Researcher: Which surface of the Pediococcus DUF2922 domain-containing protein does this nanobody cover?

Target: MKQLDMEFVSSLGKVRHIKLKYVNDGLEPAAVKSAMTQLADLKLFVKDDEELYAKPQAAKYIETINTPLFDDEAVKA

Starting nanobody: QLQLVESGGGLVQAGGSMRLSCAASRNIDYTPSGWHRQAPGKQRELVAKIDDGGPEYADSVKGRFTISRDNTKNTVYLQMNSLKVEDTAVYYCAAYSYHYLGAYWGQGTQVTVSS

Computed backbone of the complex, before any changes:
Amino acid sequence: MKQLDMEFVSSLGKVRHIKLKYVNDGLEPAAVKSAMTQLADLKLFVKDDEELYAKPQAAKYIETINTPLFDDEAVKA
Amino acid sequence: QLQLVESGGGLVQAGGSMRLSCAASRNIDYTPSGWHRQAPGKQRELVAKIDDGGPEYADSVKGRFTISRDNTKNTVYLQMNSLKVEDTAVYYCAAYSYHYLGAYWGQGTQVTVSS
């Protein structure tokens, strides 16, 4: 399973993340940066006078690999 | 594409009430949404927002405006009470779509408060 991890710096300098599952896994860097900039410009995420996602800083895809140890459901057939 | 269409604006006397609606063309469950306004000659400002953490308001409208969402109708509302002449502006609905990965804006609806 791949997720998009979008990293921001808040208006108070704290690192914050938005992680999205079920996202297109072929987005170009410029498209991701534009979407993050649009989010920052909306200012929809202000809490206690902090803009949580004030500046885009980084983005990456994270892939999780599951290694099964056992699966009783697969034996049942 | 997500499309947002505002309605409910118009002329109202000071002290009156008005309800704005923002209809979305797609499901907006859990989508961060809000209302901005722009008065003539001023910068666009956030008025109210709603997300998973609930509603938040600009100081200038706290206690007078209420944002809400009806997910069965894909619609965000702004209830405006005790209106003042300084609330006169074009009101814009905005939403951020994680699915389409970007910000989406309506075309705006005029609210005019007369004294």

Modeller: A largely hydrophobic patch spanning a helix (A35, Q38, L39, L42), the following loop (L44, F45) and strand residue L20. The nanobody's CDR3 covers the helix, while its P32 and K49 meet the loop. Numbering is sequential along each chain, not an antibody scheme. All structures and binding effects here are computed, not measured.

Researcher: What does G34R+L101I do?

Modeller: In CDR1, G34 grazes target L44, while CDR3's L101 rests against target M6 and A35. The pair is predicted to impair binding. No reliable pose emerges, and this variant cannot separate the two effects.

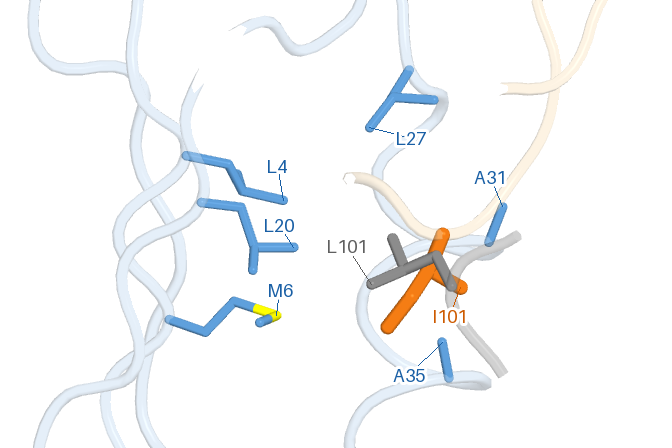
L101I near target M6 and A35, with the old side chain gray, the new one orange and target residues blue. Throughout, dashed lines are the polar contacts of just the one model drawn; a bond that most other predictions lack is treated as absent in the text.

Researcher: And G34I alone?

Modeller: Replacing that glycine beside target L44 is predicted to impair binding. The pose is uncertain, but there may be little room for a large side chain.

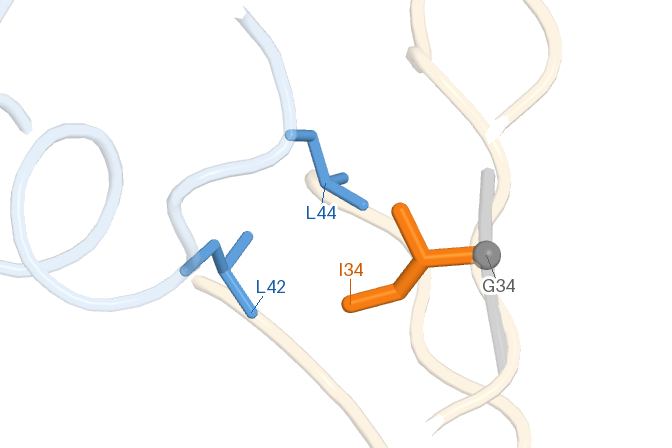
G34I laid onto the earlier pose, near target L42 and L44.

Researcher: What about Y98S+A103Q, in CDR3?

Modeller: Y98 lies against target L20. A103 touches target Q38 and L42, and its backbone hydrogen-bonds to Q38. Together the substitutions are predicted to impair binding, leaving no dependable pose. Either the lost ring or the added bulk could be responsible.

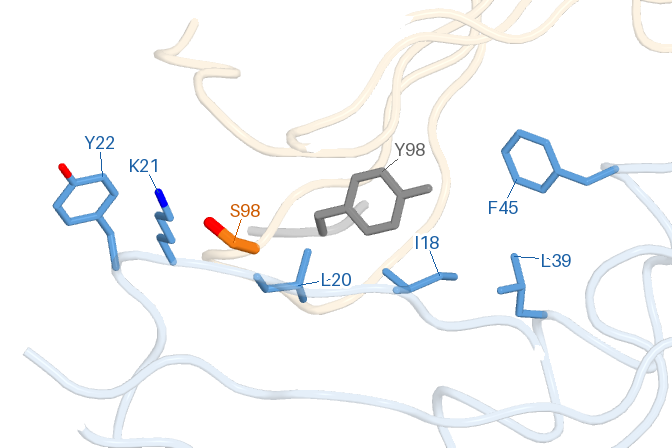
Y98S near target I18, L20 and F45.

Researcher: How does A103G fare?

Modeller: Removing the methyl group beside target Q38 and L42 is predicted to improve binding, so this becomes the working design. G103 loses the packing but keeps the hydrogen bond to Q38. Perhaps glycine lets the backbone settle more comfortably against the helix.

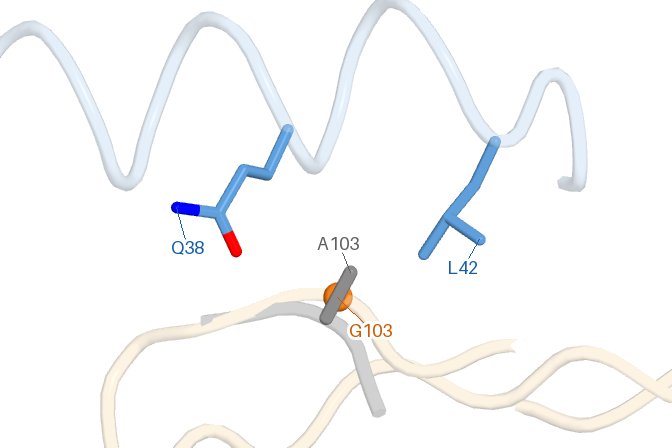
A103G beside target Q38 and L42.

Researcher: And G102R next door?

Modeller: G102 only brushes target Q38. Arginine here is predicted to impair binding. It leans on Q38, and the pose shifts, adding CDR1 contacts with target I18, L20 and Y22. However, nanobody H36 and Y96 lose their hydrogen bonds to the target backbone, which probably outweighs those gains.

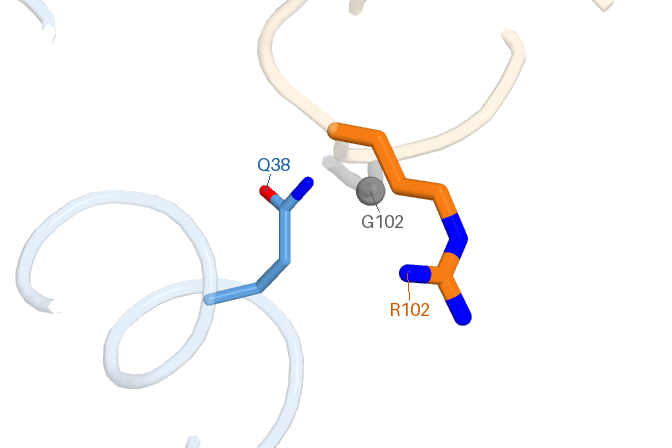
G102R beside target Q38.

Researcher: What happens with A94W+L101F?

Modeller: In CDR3, A94 lightly touches target L42 and L44, and L101 now packs against target A35. This variant is predicted to impair binding severely. It has no trustworthy pose, though crowding by either larger side chain is plausible.

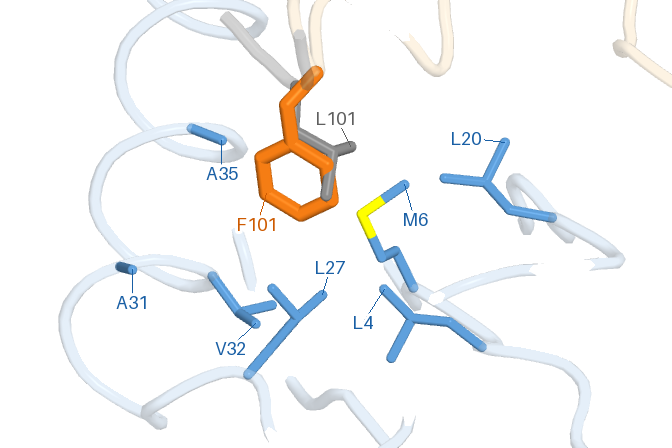
L101F near target L20, L27 and A35.

Researcher: And L101I by itself?

Modeller: Exchanging the leucine against target A35 for its isomer is predicted to impair binding greatly, with no reliable pose. Both are hydrophobic and equal in size, so shape probably matters: isoleucine branches closer to the backbone.

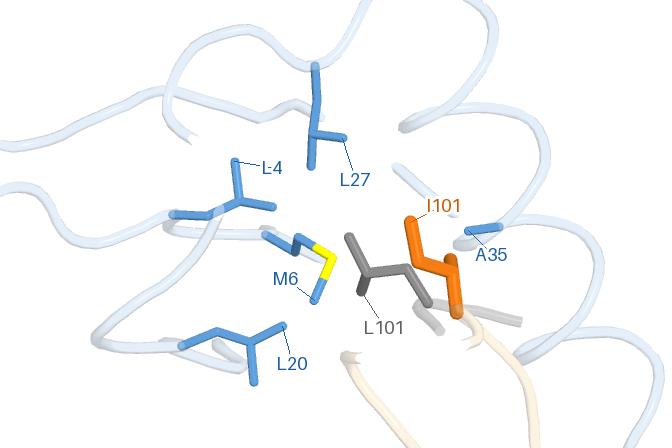
L101I near target M6, L27 and A35.

Researcher: What does Y96H do?

Modeller: This CDR3 tyrosine lies against target Q38, L39 and L42 and hydrogen-bonds to the backbone of A35. Histidine is predicted to impair binding sharply. Its placement is unresolved, but a shorter, more polar side chain may neither reach that backbone nor suit the leucines.

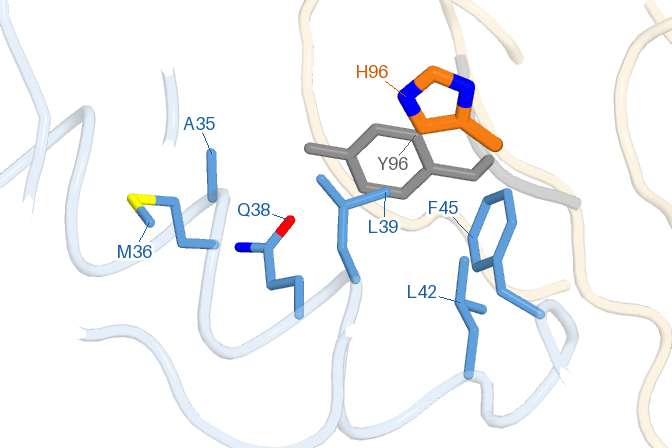
Y96H near target A35, Q38, L39 and L42.

Researcher: How about Y98P?

Modeller: Putting proline in place of the ring on target L20 is predicted to impair binding. No clear pose results. Proline removes aromatic surface and constrains the backbone, and either could hurt.

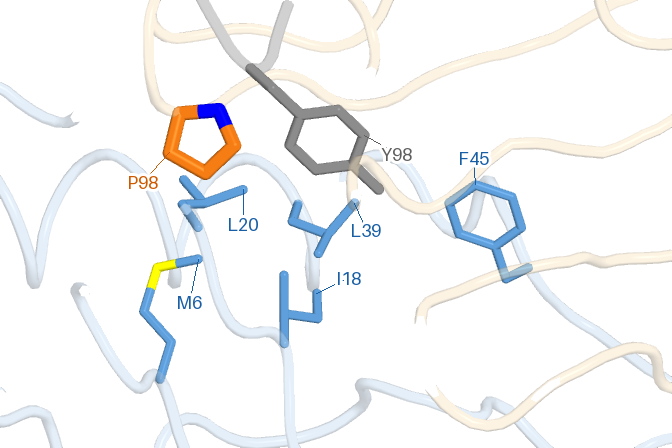
Y98P near target I18, L20 and L39.

Researcher: And Y96F?

Modeller: This keeps the ring that meets the target helix and removes the hydroxyl bonded to A35. It is predicted to impair binding. Although the pose is uncertain, that suggests the hydroxyl helps anchor the nanobody.

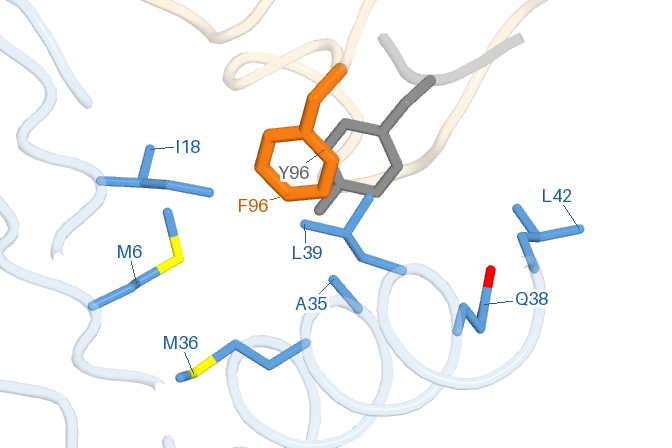
Y96F near target A35, L39 and L42.

Researcher: What about the same exchange at Y98, Y98F?

Modeller: Taking the hydroxyl off the ring against target L20 is predicted to improve binding, and Y98F joins A103G in the working design. F98 contacts target M6, I18, L20 and A35, a nonpolar cluster that probably suits a plain ring better. The pose shifts: nanobody H36 moves its hydrogen bond from target L42 to L44, and G103 loses its bond to target Q38.

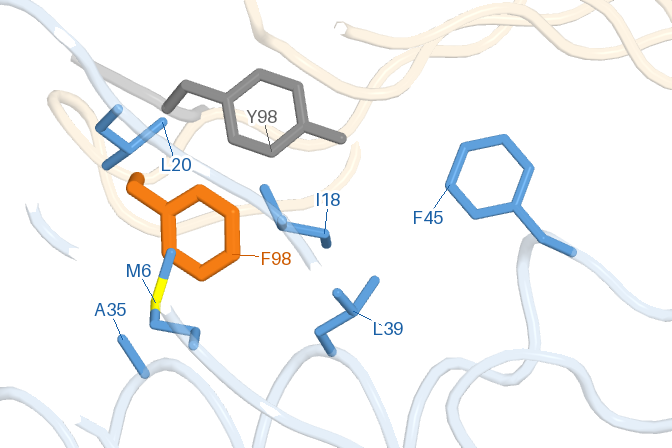
Y98F among target M6, I18, L20 and A35.

Researcher: What comes of S33F+Y96L?

Modeller: CDR1's S33 skims target F45, while Y96 packs along the target helix, now hydrogen-bonding to both A35 and Q38. The combination is predicted to impair binding. F33 still hardly reaches F45, and L96 touches target L39, L44 and F45 but makes neither bond. That loss may be the cause, though S33F could contribute.

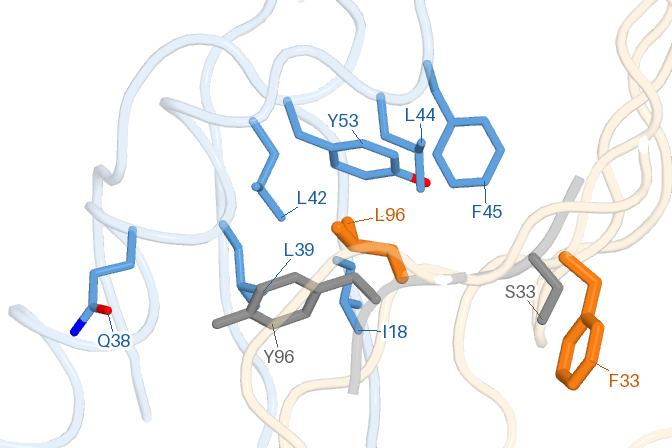
S33F+Y96L near target L39, L44 and F45.

Researcher: And E56Y, in CDR2?

Modeller: E56 forms salt bridges with target R16 and K47. Tyrosine is predicted to impair binding. It rests on target V46 in a shifted pose, apparently a poor exchange for two charge pairs.

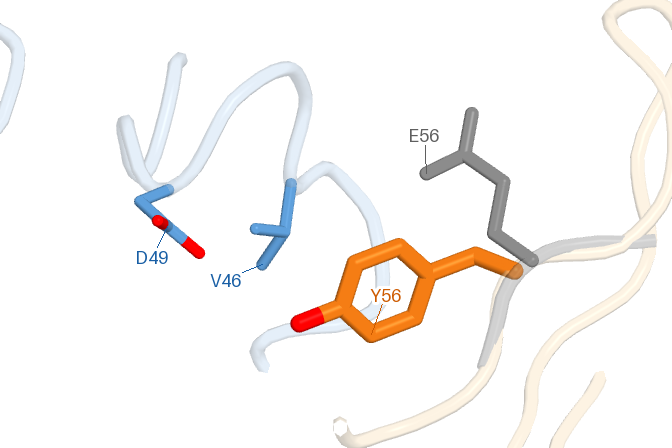
E56Y near target V46 and D49, with the old binder laid onto the new pose.

Researcher: What does P32A+P55T do?

Modeller: P32 in CDR1 sits against target I18 and F45, whereas P55 in CDR2 has no consistent contact. Replacing both is predicted to improve binding, so the working design takes both. A32 retains F45, and T55 still lacks a steady partner. As the pose shifts, nanobody H36 regains its bond to target L42, and nanobody L46 and K49 pack against target L44. Freeing the backbone may allow this, but neither substitution can be credited alone.

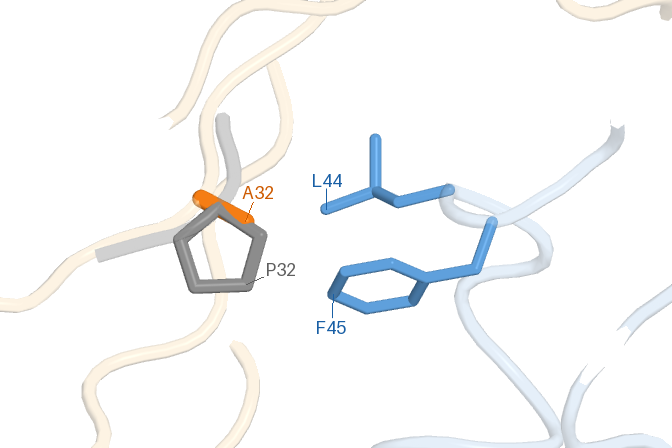
P32A near target L44 and F45, with the old binder laid onto the new pose.

Researcher: How does F98I fare?

Modeller: F98 now nestles among target I18, L20, L39 and F45. Isoleucine is predicted to impair binding heavily, with no credible pose. Hydrophobicity alone seems insufficient, and the ring's reach and flat face probably matter.

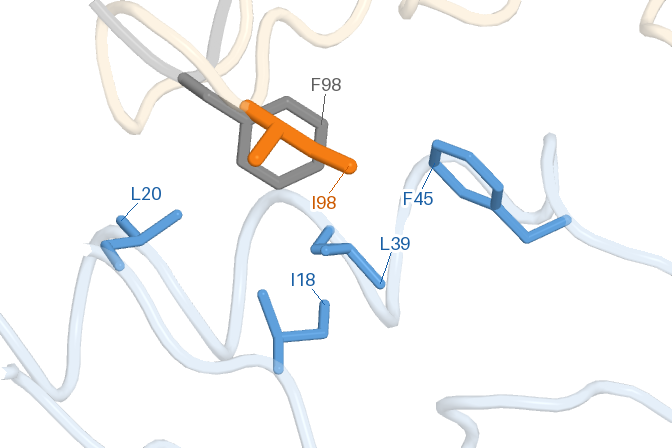
F98I among target I18, L20, L39 and F45.

Researcher: And G53K?

Modeller: G53, in CDR2, makes no lasting target contact. Predicted binding is about the same with lysine, so the working design stays. K53 finds no steady partner either, which likely explains the indifference.

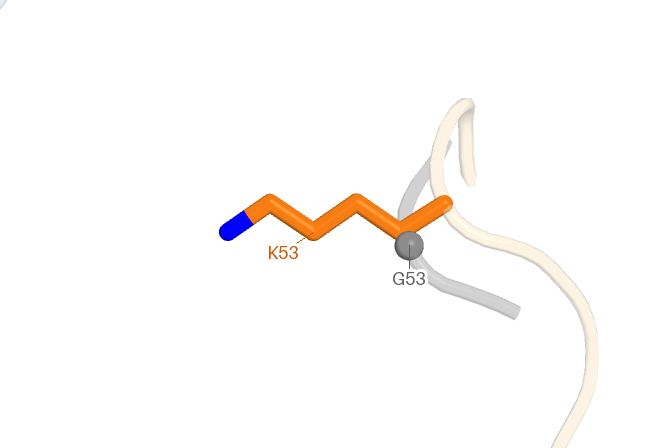
G53K, with no target residue close enough to draw.

Researcher: What about A95M?

Modeller: A95, in CDR3, only just touches target L42 and L44. Methionine leaves predicted binding essentially unchanged and is not kept. Its contacts remain marginal, so the extra length seems to add nothing.

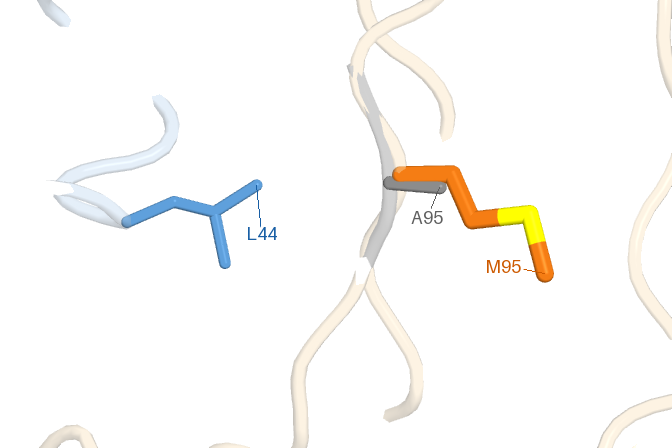
A95M near target L44.

Researcher: And D51V+Y96A?

Modeller: CDR2's D51 grazes target F45, and Y96 spans the target helix, still bonded to A35. These substitutions are predicted to impair binding. V51 brushes target L44 and A96 touches target F45. Nanobody K49 gains hydrogen bonds to the target backbone at L44 and V46, but these may not repay the lost helix contacts. The share due to D51V is unknown.

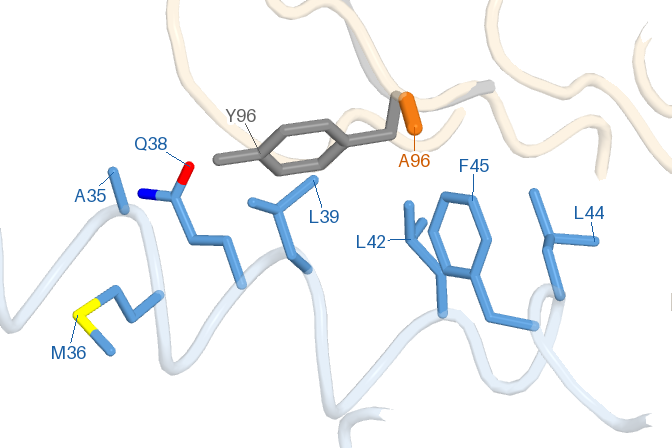
Y96A near target A35, L39, L42 and F45.

Researcher: What happens with Y96R+L101D?

Modeller: Y96 holds those same helix contacts, while L101 lightly touches target L20, V23, L27 and A35. The pair is predicted to impair binding drastically, and no dependable pose remains. Either charge could be costly to bury against so nonpolar a surface.

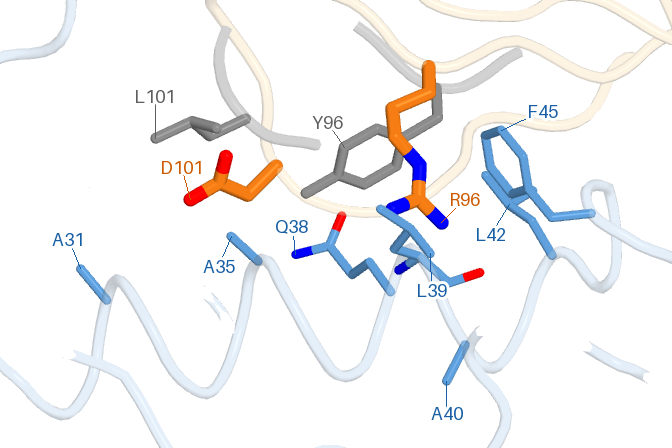
Y96R+L101D laid onto the earlier pose, near target A35, Q38, L39 and L42.

Researcher: Which design comes out best overall?

Modeller: The one carrying P32A+P55T+Y98F+A103G. Together these are predicted to improve binding greatly over the start, with moderate confidence in the modelled interface.

Final nanobody: QLQLVESGGGLVQAGGSMRLSCAASRNIDYTASGWHRQAPGKQRELVAKIDDGGTEYADSVKGRFTISRDNTKNTVYLQMNSLKVEDTAVYYCAAYSFHYLGGYWGQGTQVTVSS

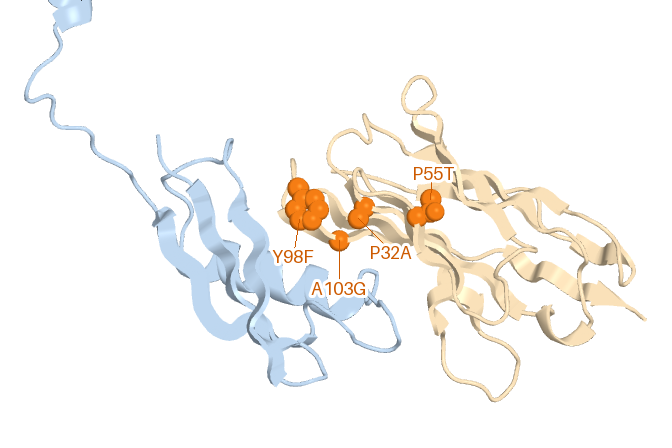
The final complex, with the target pale blue, the binder pale orange and side chains that differ from the start as orange spheres.

Researcher: So what does this target want from a binder?

Modeller: The predictions favor two different aromatics in CDR3. Position 96 suits tyrosine, whose ring covers the target helix while its hydroxyl bonds to the A35 backbone. Position 98 suits phenylalanine, set among target I18, L20, L39 and F45.

Around them, the predictions favor leucine at 101, glycine at 103 with its backbone bonded to target Q38, glutamate at 56 for charge pairing, and A32 with T55 as a pair. Nanobody H36 and W105 hold target L42, while nanobody L46 and K49 cover the target loop.

They argue against bulk at 34 or 102, isoleucine at 101, losing either aromatic ring and, more tentatively, charges on the hydrophobic patch. Extra contacts alone are a poor guide, since several variants gain some and are still predicted to bind less well.